# Substitutions in a minibinder against 3-hydroxybutyryl-CoA dehydrogenase

The target was 3-hydroxybutyryl-CoA dehydrogenase from Streptomyces, possibly a single domain of it.

Target sequence: MSRDIRRVGVVGGGQMGAGIAEVCARAGLDTVVCEVDAVAARDRVAASLDRAVERGKLTRAAARDALDRMVFSGSLEDLADRQLVVEAVVENADAKTEIFTALDKIVEAPDAVLASNTSSLPVELSAPTPWDR

Starting binder sequence: QLRPDRRVIDLEFGLGRPIRAQVWLGDREIFDRIARDFPEMRRAVRSLDPMLRRAAELLLEAAERRVEAERAAQ

Folding the sequences together gives this model.
Amino acid sequence: MSRDIRRVGVVGGGQMGAGIAEVCARAGLDTVVCEVDAVAARDRVAASLDRAVERGKLTRAAARDALDRMVFSGSLEDLADRQLVVEAVVENADAKTEIFTALDKIVEAPDAVLASNTSSLPVELSAPTPWDR
Amino acid sequence: QLRPDRRVIDLEFGLGRPIRAQVWLGDREIFDRIARDFPEMRRAVRSLDPMLRRAAELLLEAAERRVEAERAAQ
Repeated sequence: MSRDIRRVGVVGGGQMGAGIAEVCARAGLDTVVCEVDAVAARDRVAASLDRAVERGKLTRAAARDALDRMVFSGSLEDLADRQLVVEAVVENADAKTEIFTALDKIVEAPDAVLASNTSSLPVELSAPTPWDR
Repeated sequence: QLRPDRRVIDLEFGLGRPIRAQVWLGDREIFDRIARDFPEMRRAVRSLDPMLRRAAELLLEAAERRVEAERAAQ
């Protein structure tokens, strides 16, 4: 029997973190965003949803429903019951290891997934493709 | 150190496995190449167990929207 993801956490409310949280909320998932400036993170997501509505990509009702599924918090402890937690703050390996180690202690379920979504990679595009490794 | 059985996905295009292969996203030409390569990543993601697959698919959708938004801002 497969397990459904219903409760998601995102660490970081910058451009990428807000985008991840928005995707999760629009998919119907209960989403907690952890950011030091929680008000700014909420405003960023709200502005993004407003732009999607203005461009005809999303109805006002769907945007409202998505935002209603989101909680913005300054505390990593609010991630304790999440089934998936995504780190979207740091771009280097040492900082990523530190945040994953902290999240591993906070997130209680042993089968919960810890993930990182980063745009920083060391392999050059002109090298052999990573898929043949 | 993480718990021994903790499930981890690192979307530095390692798709839930520790690998060295990564894609650098330093400029606009590189964004275009990543957008081309997403179908290969989607194929790799579909071979994961259902929970890891769902998590990776959410992250890939967010990355695609980011690339699309960057192109629209040109």

All structures and binding outcomes here were computed, and none was checked by experiment.

Step 1. Ala55 to Arg and Arg66 to Ser, both in the binder's second helix, together ranked worse than the starting design. Neither version could be placed reliably on the target, so no contacts explained the difference. The starting design remained the baseline.

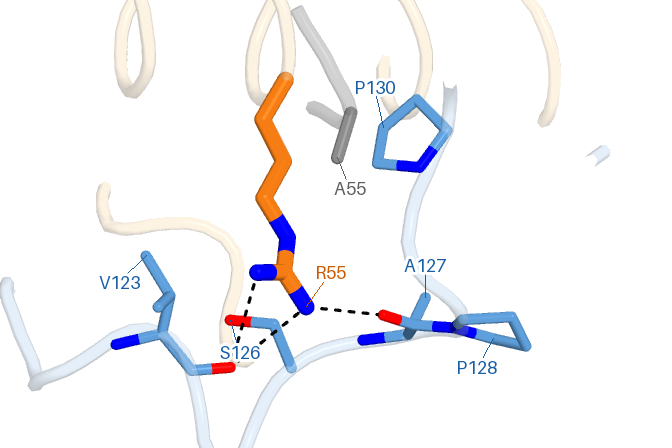
Ala55 to Arg near target Val123, Pro128 and Pro130, with the old binder laid onto the new pose; in close-ups the old side chain is gray, the new one orange and target residues blue. Each close-up shows one of several predicted models, with close polar atoms joined by dashes; a bond that most other predictions lack is treated as absent in the text.

Step 2. Arg7 to Trp in the first strand, with Ala55 to Leu, was predicted to diminish binding. Both substitutions added hydrophobic bulk, but the binder's position stayed uncertain and the cause could not be traced. Neither was kept.

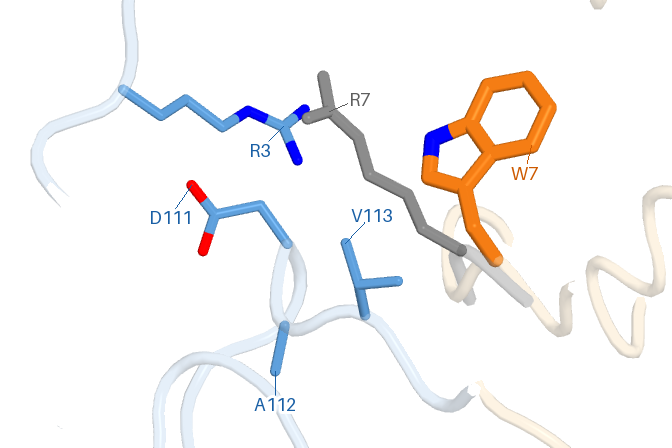
Arg7 to Trp, with target Arg3, Asp111, Ala112 and Val113.

Step 3. Phe13 to Leu, in the loop after the first strand, left the ranking about the same. Neither the aromatic nor the aliphatic side chain yielded a trustworthy model of the complex, and the baseline kept Phe13.

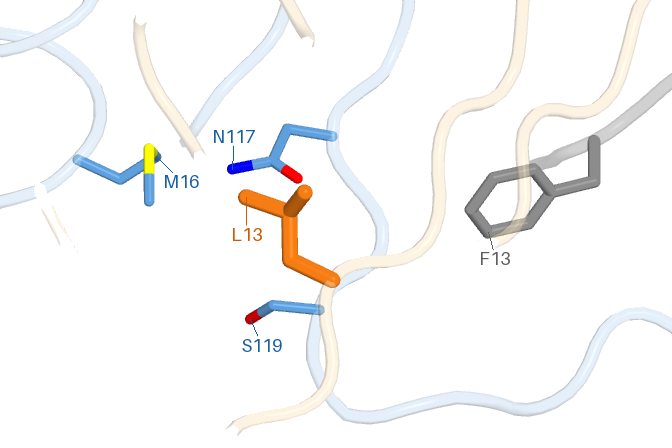
Phe13 to Leu near target Met16, Asn117 and Ser119, with the old binder laid onto the new pose.

Step 4. With Asp10 to Asn and Glu12 to Ala in the first strand, the binder was predicted to bind better. A defined complex emerged, with Asn10 against target Leu121 and Ala12 against target Thr118 and Ser119. Removing two negative charges may have made it easier to bury this strand beside uncharged target residues, though the separate contributions were unknown. Both substitutions entered the baseline.

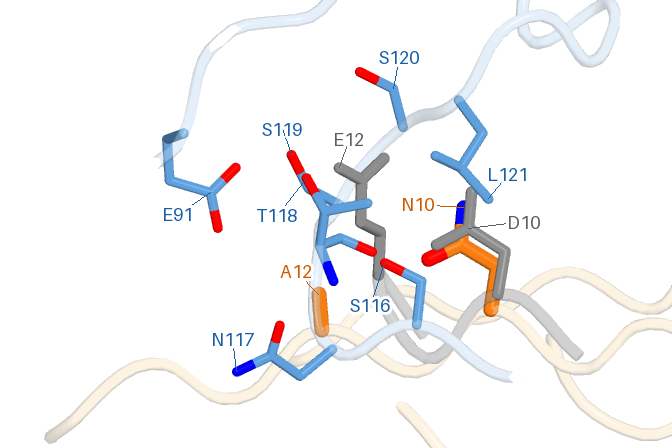
Asp10 to Asn and Glu12 to Ala, with target Thr118, Ser119 and Leu121.

Step 5. Gln22 to Met in the second strand and Glu61 to Tyr in the second helix ranked worse as a pair. In the baseline, Gln22 had only grazed target Ser119, while Glu61 lay against target Val23. The variant had no dependable placement, leaving it unclear which substitution mattered, and it was dropped.

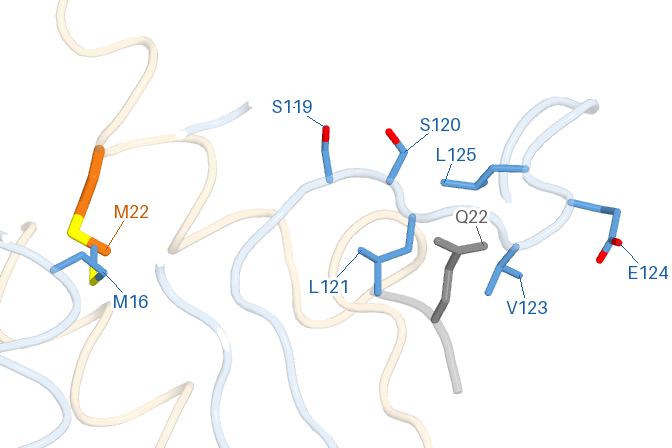
Gln22 to Met near target Ser119, Ser120 and Leu121, with the variant laid onto the earlier design's pose.

Step 6. Met51 to Phe, in the second helix, was predicted to boost binding greatly. Methionine had touched target Arg3, Ile5, Gln83 and Val113; phenylalanine kept these and also reached Asp4. Its broad, rigid ring probably covered the two hydrophobic residues and the neighboring side-chain stems better. The binder also repositioned: Arg7 gained a hydrogen bond to the backbone of target Asp111, and Phe13 met target Met16 and formed a backbone hydrogen bond with target Thr118. In exchange, Ala12 loosened from target Thr118 and Ser119, and Leu59 left target Ile20. This design became the baseline.

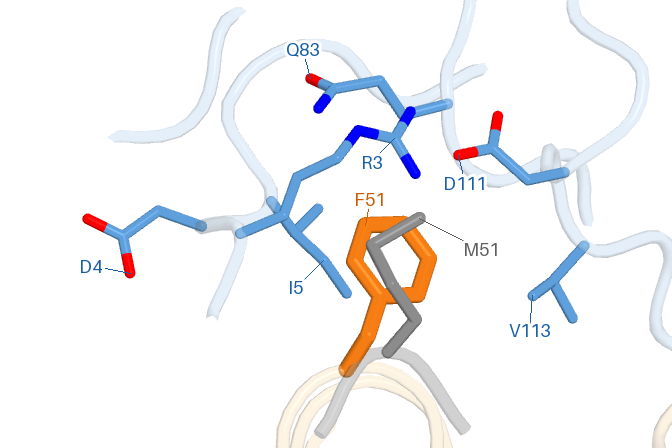
Met51 to Phe, with target Arg3, Asp4, Ile5, Gln83 and Val113.

Step 7. Asn10 to Ile ranked far worse. Asn10 had only brushed target Ser116, Thr118 and Trp131, yet with isoleucine the complex could no longer be modelled reliably. A branched, nonpolar side chain may suit the nearby hydroxyl groups poorly, but such light contacts did not explain so large a drop. Asn10 stayed.

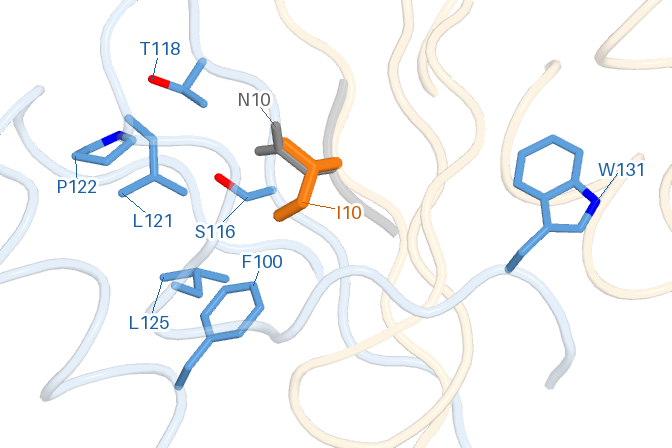
Asn10 to Ile, with target Ser116, Thr118 and Trp131.

Step 8. Leu2 to Ile, in the binder's N-terminal loop, was predicted to diminish binding sharply. Isoleucine kept leucine's contact with target Asp104 and added Phe100, but the binder moved. Arg7 lost its packing with target Asp111, Phe13 left target Met16, and Leu11 lost its backbone hydrogen bond to target Thr118. Branching closer to the backbone may have disturbed the strand's alignment, outweighing the local gain. Leu2 was retained.

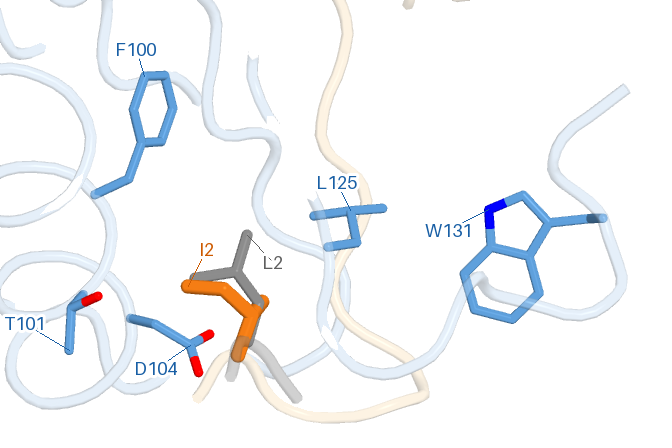
Leu2 to Ile, with target Phe100 and Asp104.

Step 9. The variant carrying Asn10 to Gln and Leu58 to Glu was predicted to bind far worse. Leu58, in the second helix, had rested on target Leu29, and Asn10 had made only faint contacts; the variant had no well-defined position. A charge facing a leucine was a plausible liability, although the longer amide at position 10 could also have contributed. Both were discarded.

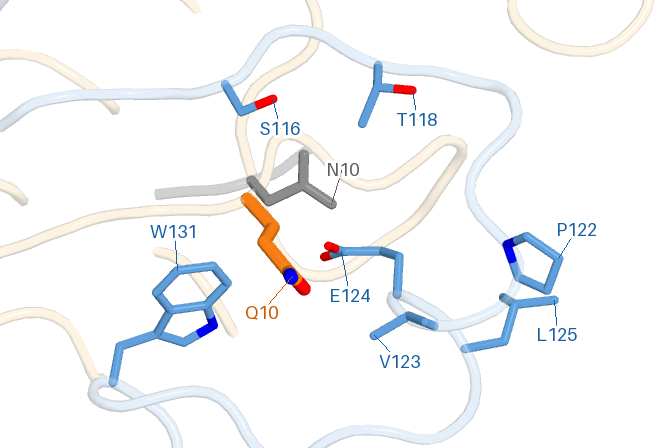
Asn10 to Gln, with target Ser116, Thr118 and Trp131.

Step 10. Asn10 to Glu with Leu59 to Met, the latter in the second helix, ranked worse. Glu10 lay against target Trp131, and Met59 kept target Val86 and Ala115 while trading Asn117 for Ser116. Binder Ile9 gained contact with target Ala115, but Arg7 lost its packing with target Asp111. These modest exchanges gave no clear cause, and the baseline stood.

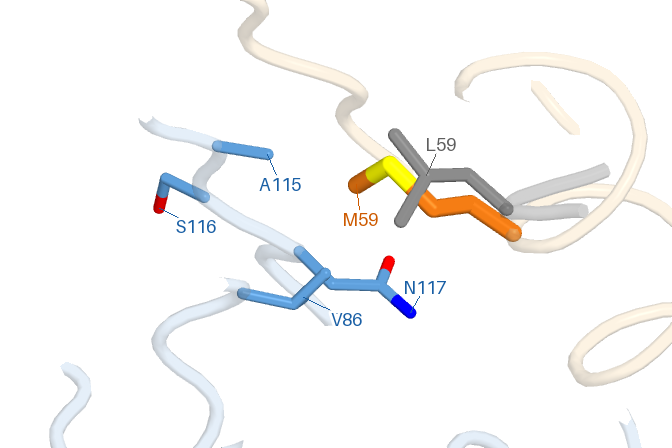
Leu59 to Met, with target Val86, Ala115, Ser116 and Asn117.

Step 11. Pairing Asn10 to Glu with Trp24 to Phe, in the second strand, was predicted to diminish binding greatly. Trp24 had lain against target Pro128 and Pro130, a favorable kind of partner for an aromatic face, whereas Phe24 made no lasting contact. Glu10 touched target Ser116. As the binder shifted, Arg6 and Val8 found new packing, but Arg7, Phe13 and Arg66 lost contacts with target Asp111, Asn117 and Gln15, respectively. The smaller ring may have deepened the loss relative to step 10, though neither substitution was tested alone. The pair was rejected.

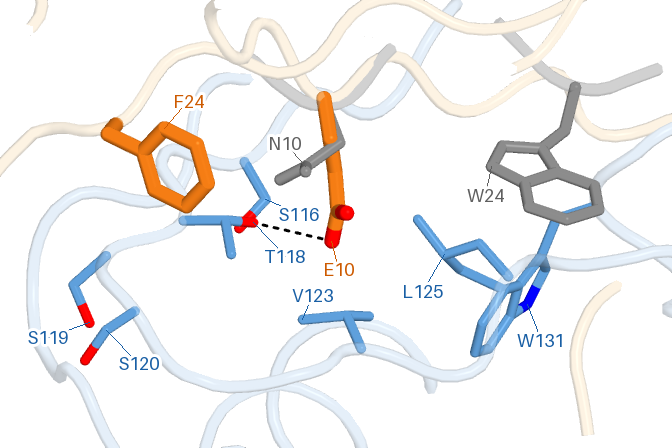
Asn10 to Glu and Trp24 to Phe, with target Ser116, Thr118 and Trp131.

Step 12. Ala12 to Val together with Phe51 to His ranked far worse. Ala12 had been in marginal contact with target Thr118 and Leu121, and Phe51 had covered the patch around target Ile5 and Val113. The variant could not be docked with any certainty. Histidine's smaller, polar ring probably suited that patch less well, but valine's added bulk could not be excluded. The baseline was unchanged.

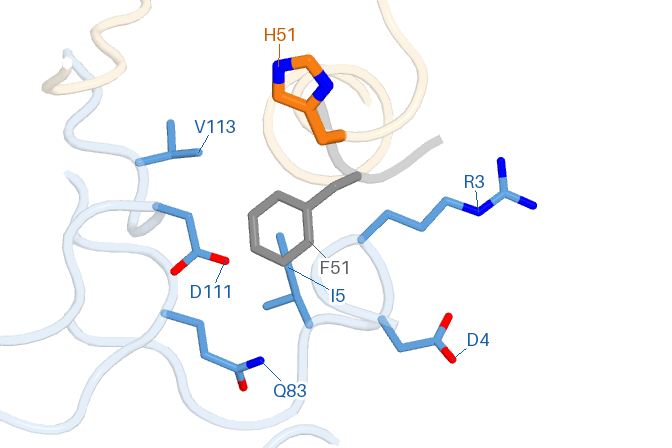
Phe51 to His, with target Arg3, Ile5, Gln83 and Val113.

Step 13. After Arg6 to Ile, in the N-terminal loop, the design was predicted to bind far worse. Arg6 had formed a salt bridge with target Asp104 and hydrogen bonds to the backbone of target Asp104, Val107, Ala109 and Ala112. Isoleucine, which has no side-chain donors, kept only the contact with target Leu114. The binder shifted and Leu59 regained target Ile20, but Arg7 let go of target Asp111 and Ile9 lost its backbone bond to target Ser116. Arg6, apparently an anchor for the strand, was kept.

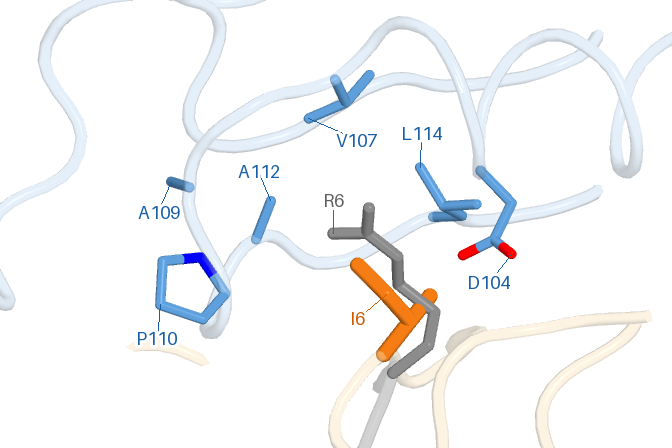
Arg6 to Ile, with target Asp104, Val107, Ala109, Ala112 and Leu114.

Step 14. Trp24 to Phe combined with Phe51 to Met ranked far worse. Phe24 sat by target Leu125, Ser126 and Ala127 instead of the two prolines, and Met51 lacked the contacts with target Asp4 and Val113. In the altered arrangement, Arg7 lost target Asp111 and Phe13 lost its backbone bond to target Thr118. Undoing step 6 may alone have accounted for much of the drop, so the share of Phe24 was uncertain. Neither was adopted.

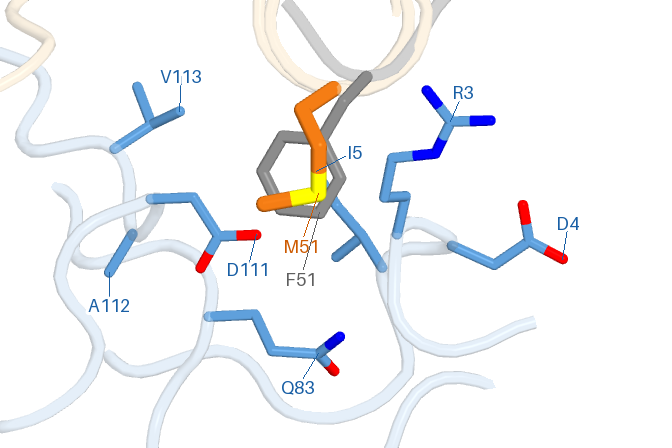
Phe51 to Met, with target Arg3, Asp4, Ile5, Gln83 and Val113.

Step 15. Phe13 to Tyr with Leu59 to Asn was predicted to diminish binding severely. Phe13 had nestled against target Met16, Asn117, Thr118 and Ser119, and Leu59 against target Val86, Ala115 and Asn117. No reliable complex remained. Each substitution put a polar group at a site of nonpolar packing, so either could have been responsible, and both were set aside.

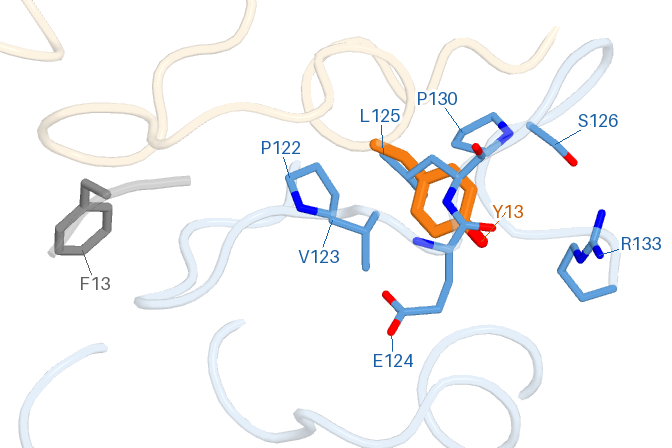
Phe13 to Tyr near target Pro122, Val123 and Leu125, with the variant laid onto the earlier design's pose.

Step 16. Gln22 to Met with Phe51 to Asp ranked far worse. Gln22 had no persistent contact in the baseline, whereas Phe51 was well engaged, and the variant's placement was unresolved. Aspartate was the likelier cause, since it replaced the ring with a short, charged group near target Ile5, Val113 and the like-charged Asp4. Met22 was never tested alone, however. The baseline was retained.

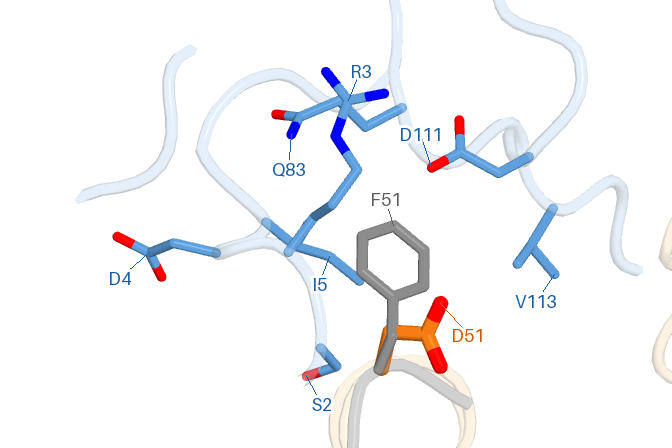
Phe51 to Asp, with target Asp4, Ile5, Gln83 and Val113.

Step 17. Arg6 to Tyr was predicted to bind far worse. Tyrosine held none of arginine's contacts, not even target Leu114. The binder moved, and although Leu59 reached target Ile20, binder Leu2 and Arg3 lost contacts with target Asp104. As with isoleucine, the result suggested that this site needed arginine's charge and multiple hydrogen-bond donors. The substitution was not kept.

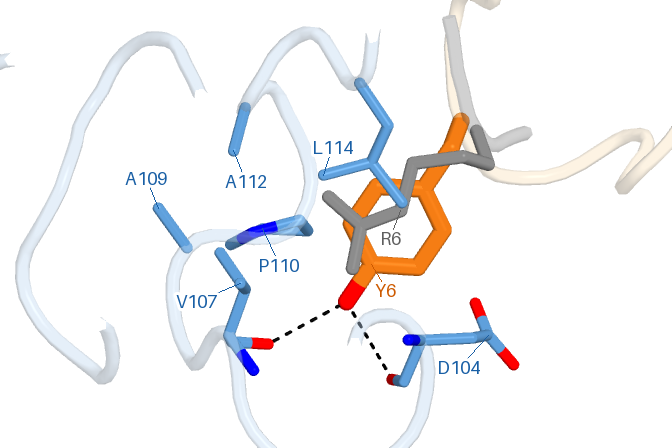
Arg6 to Tyr, with target Asp104, Val107, Ala109, Ala112 and Leu114.

The best design was the one from step 6, carrying Asp10 to Asn, Glu12 to Ala and Met51 to Phe. It ranked far better than the start and had a confidently predicted interface.

Final binder sequence: QLRPDRRVINLAFGLGRPIRAQVWLGDREIFDRIARDFPEMRRAVRSLDPFLRRAAELLLEAAERRVEAERAAQ

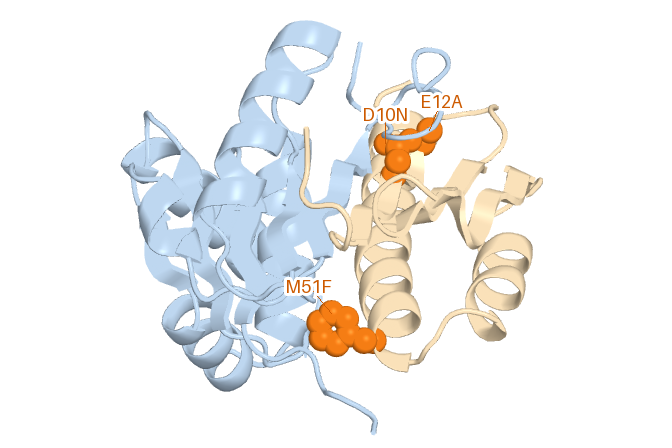
The whole final complex, with the target pale blue, the binder pale orange and side chains that differ from the start as orange spheres.

The predictions favored a binder strand paired along the target, with backbone hydrogen bonds from binder Arg7, Ile9, Leu11 and Phe13 to target Leu114, Ser116 and Thr118. Two side chains had the clearest support from single substitutions: arginine at binder position 6, engaging target Asp104 and the adjoining loop backbone, and phenylalanine at 51, covering target Ile5 and Val113. Leucine was preferred over isoleucine at binder position 2. On the strand, the favored combination was a small, neutral amide at 10 and alanine at 12.

With weaker evidence, from paired substitutions, the predictions favored tryptophan at binder position 24 against target Pro128 and Pro130, phenylalanine at 13 against target Met16, and leucines at 58 and 59 against target Leu29 and Val86. They argued against replacing Arg6 with an uncharged residue, putting polar or charged groups at the hydrophobic contacts, and accepting an extra local contact at the expense of the strand pairing.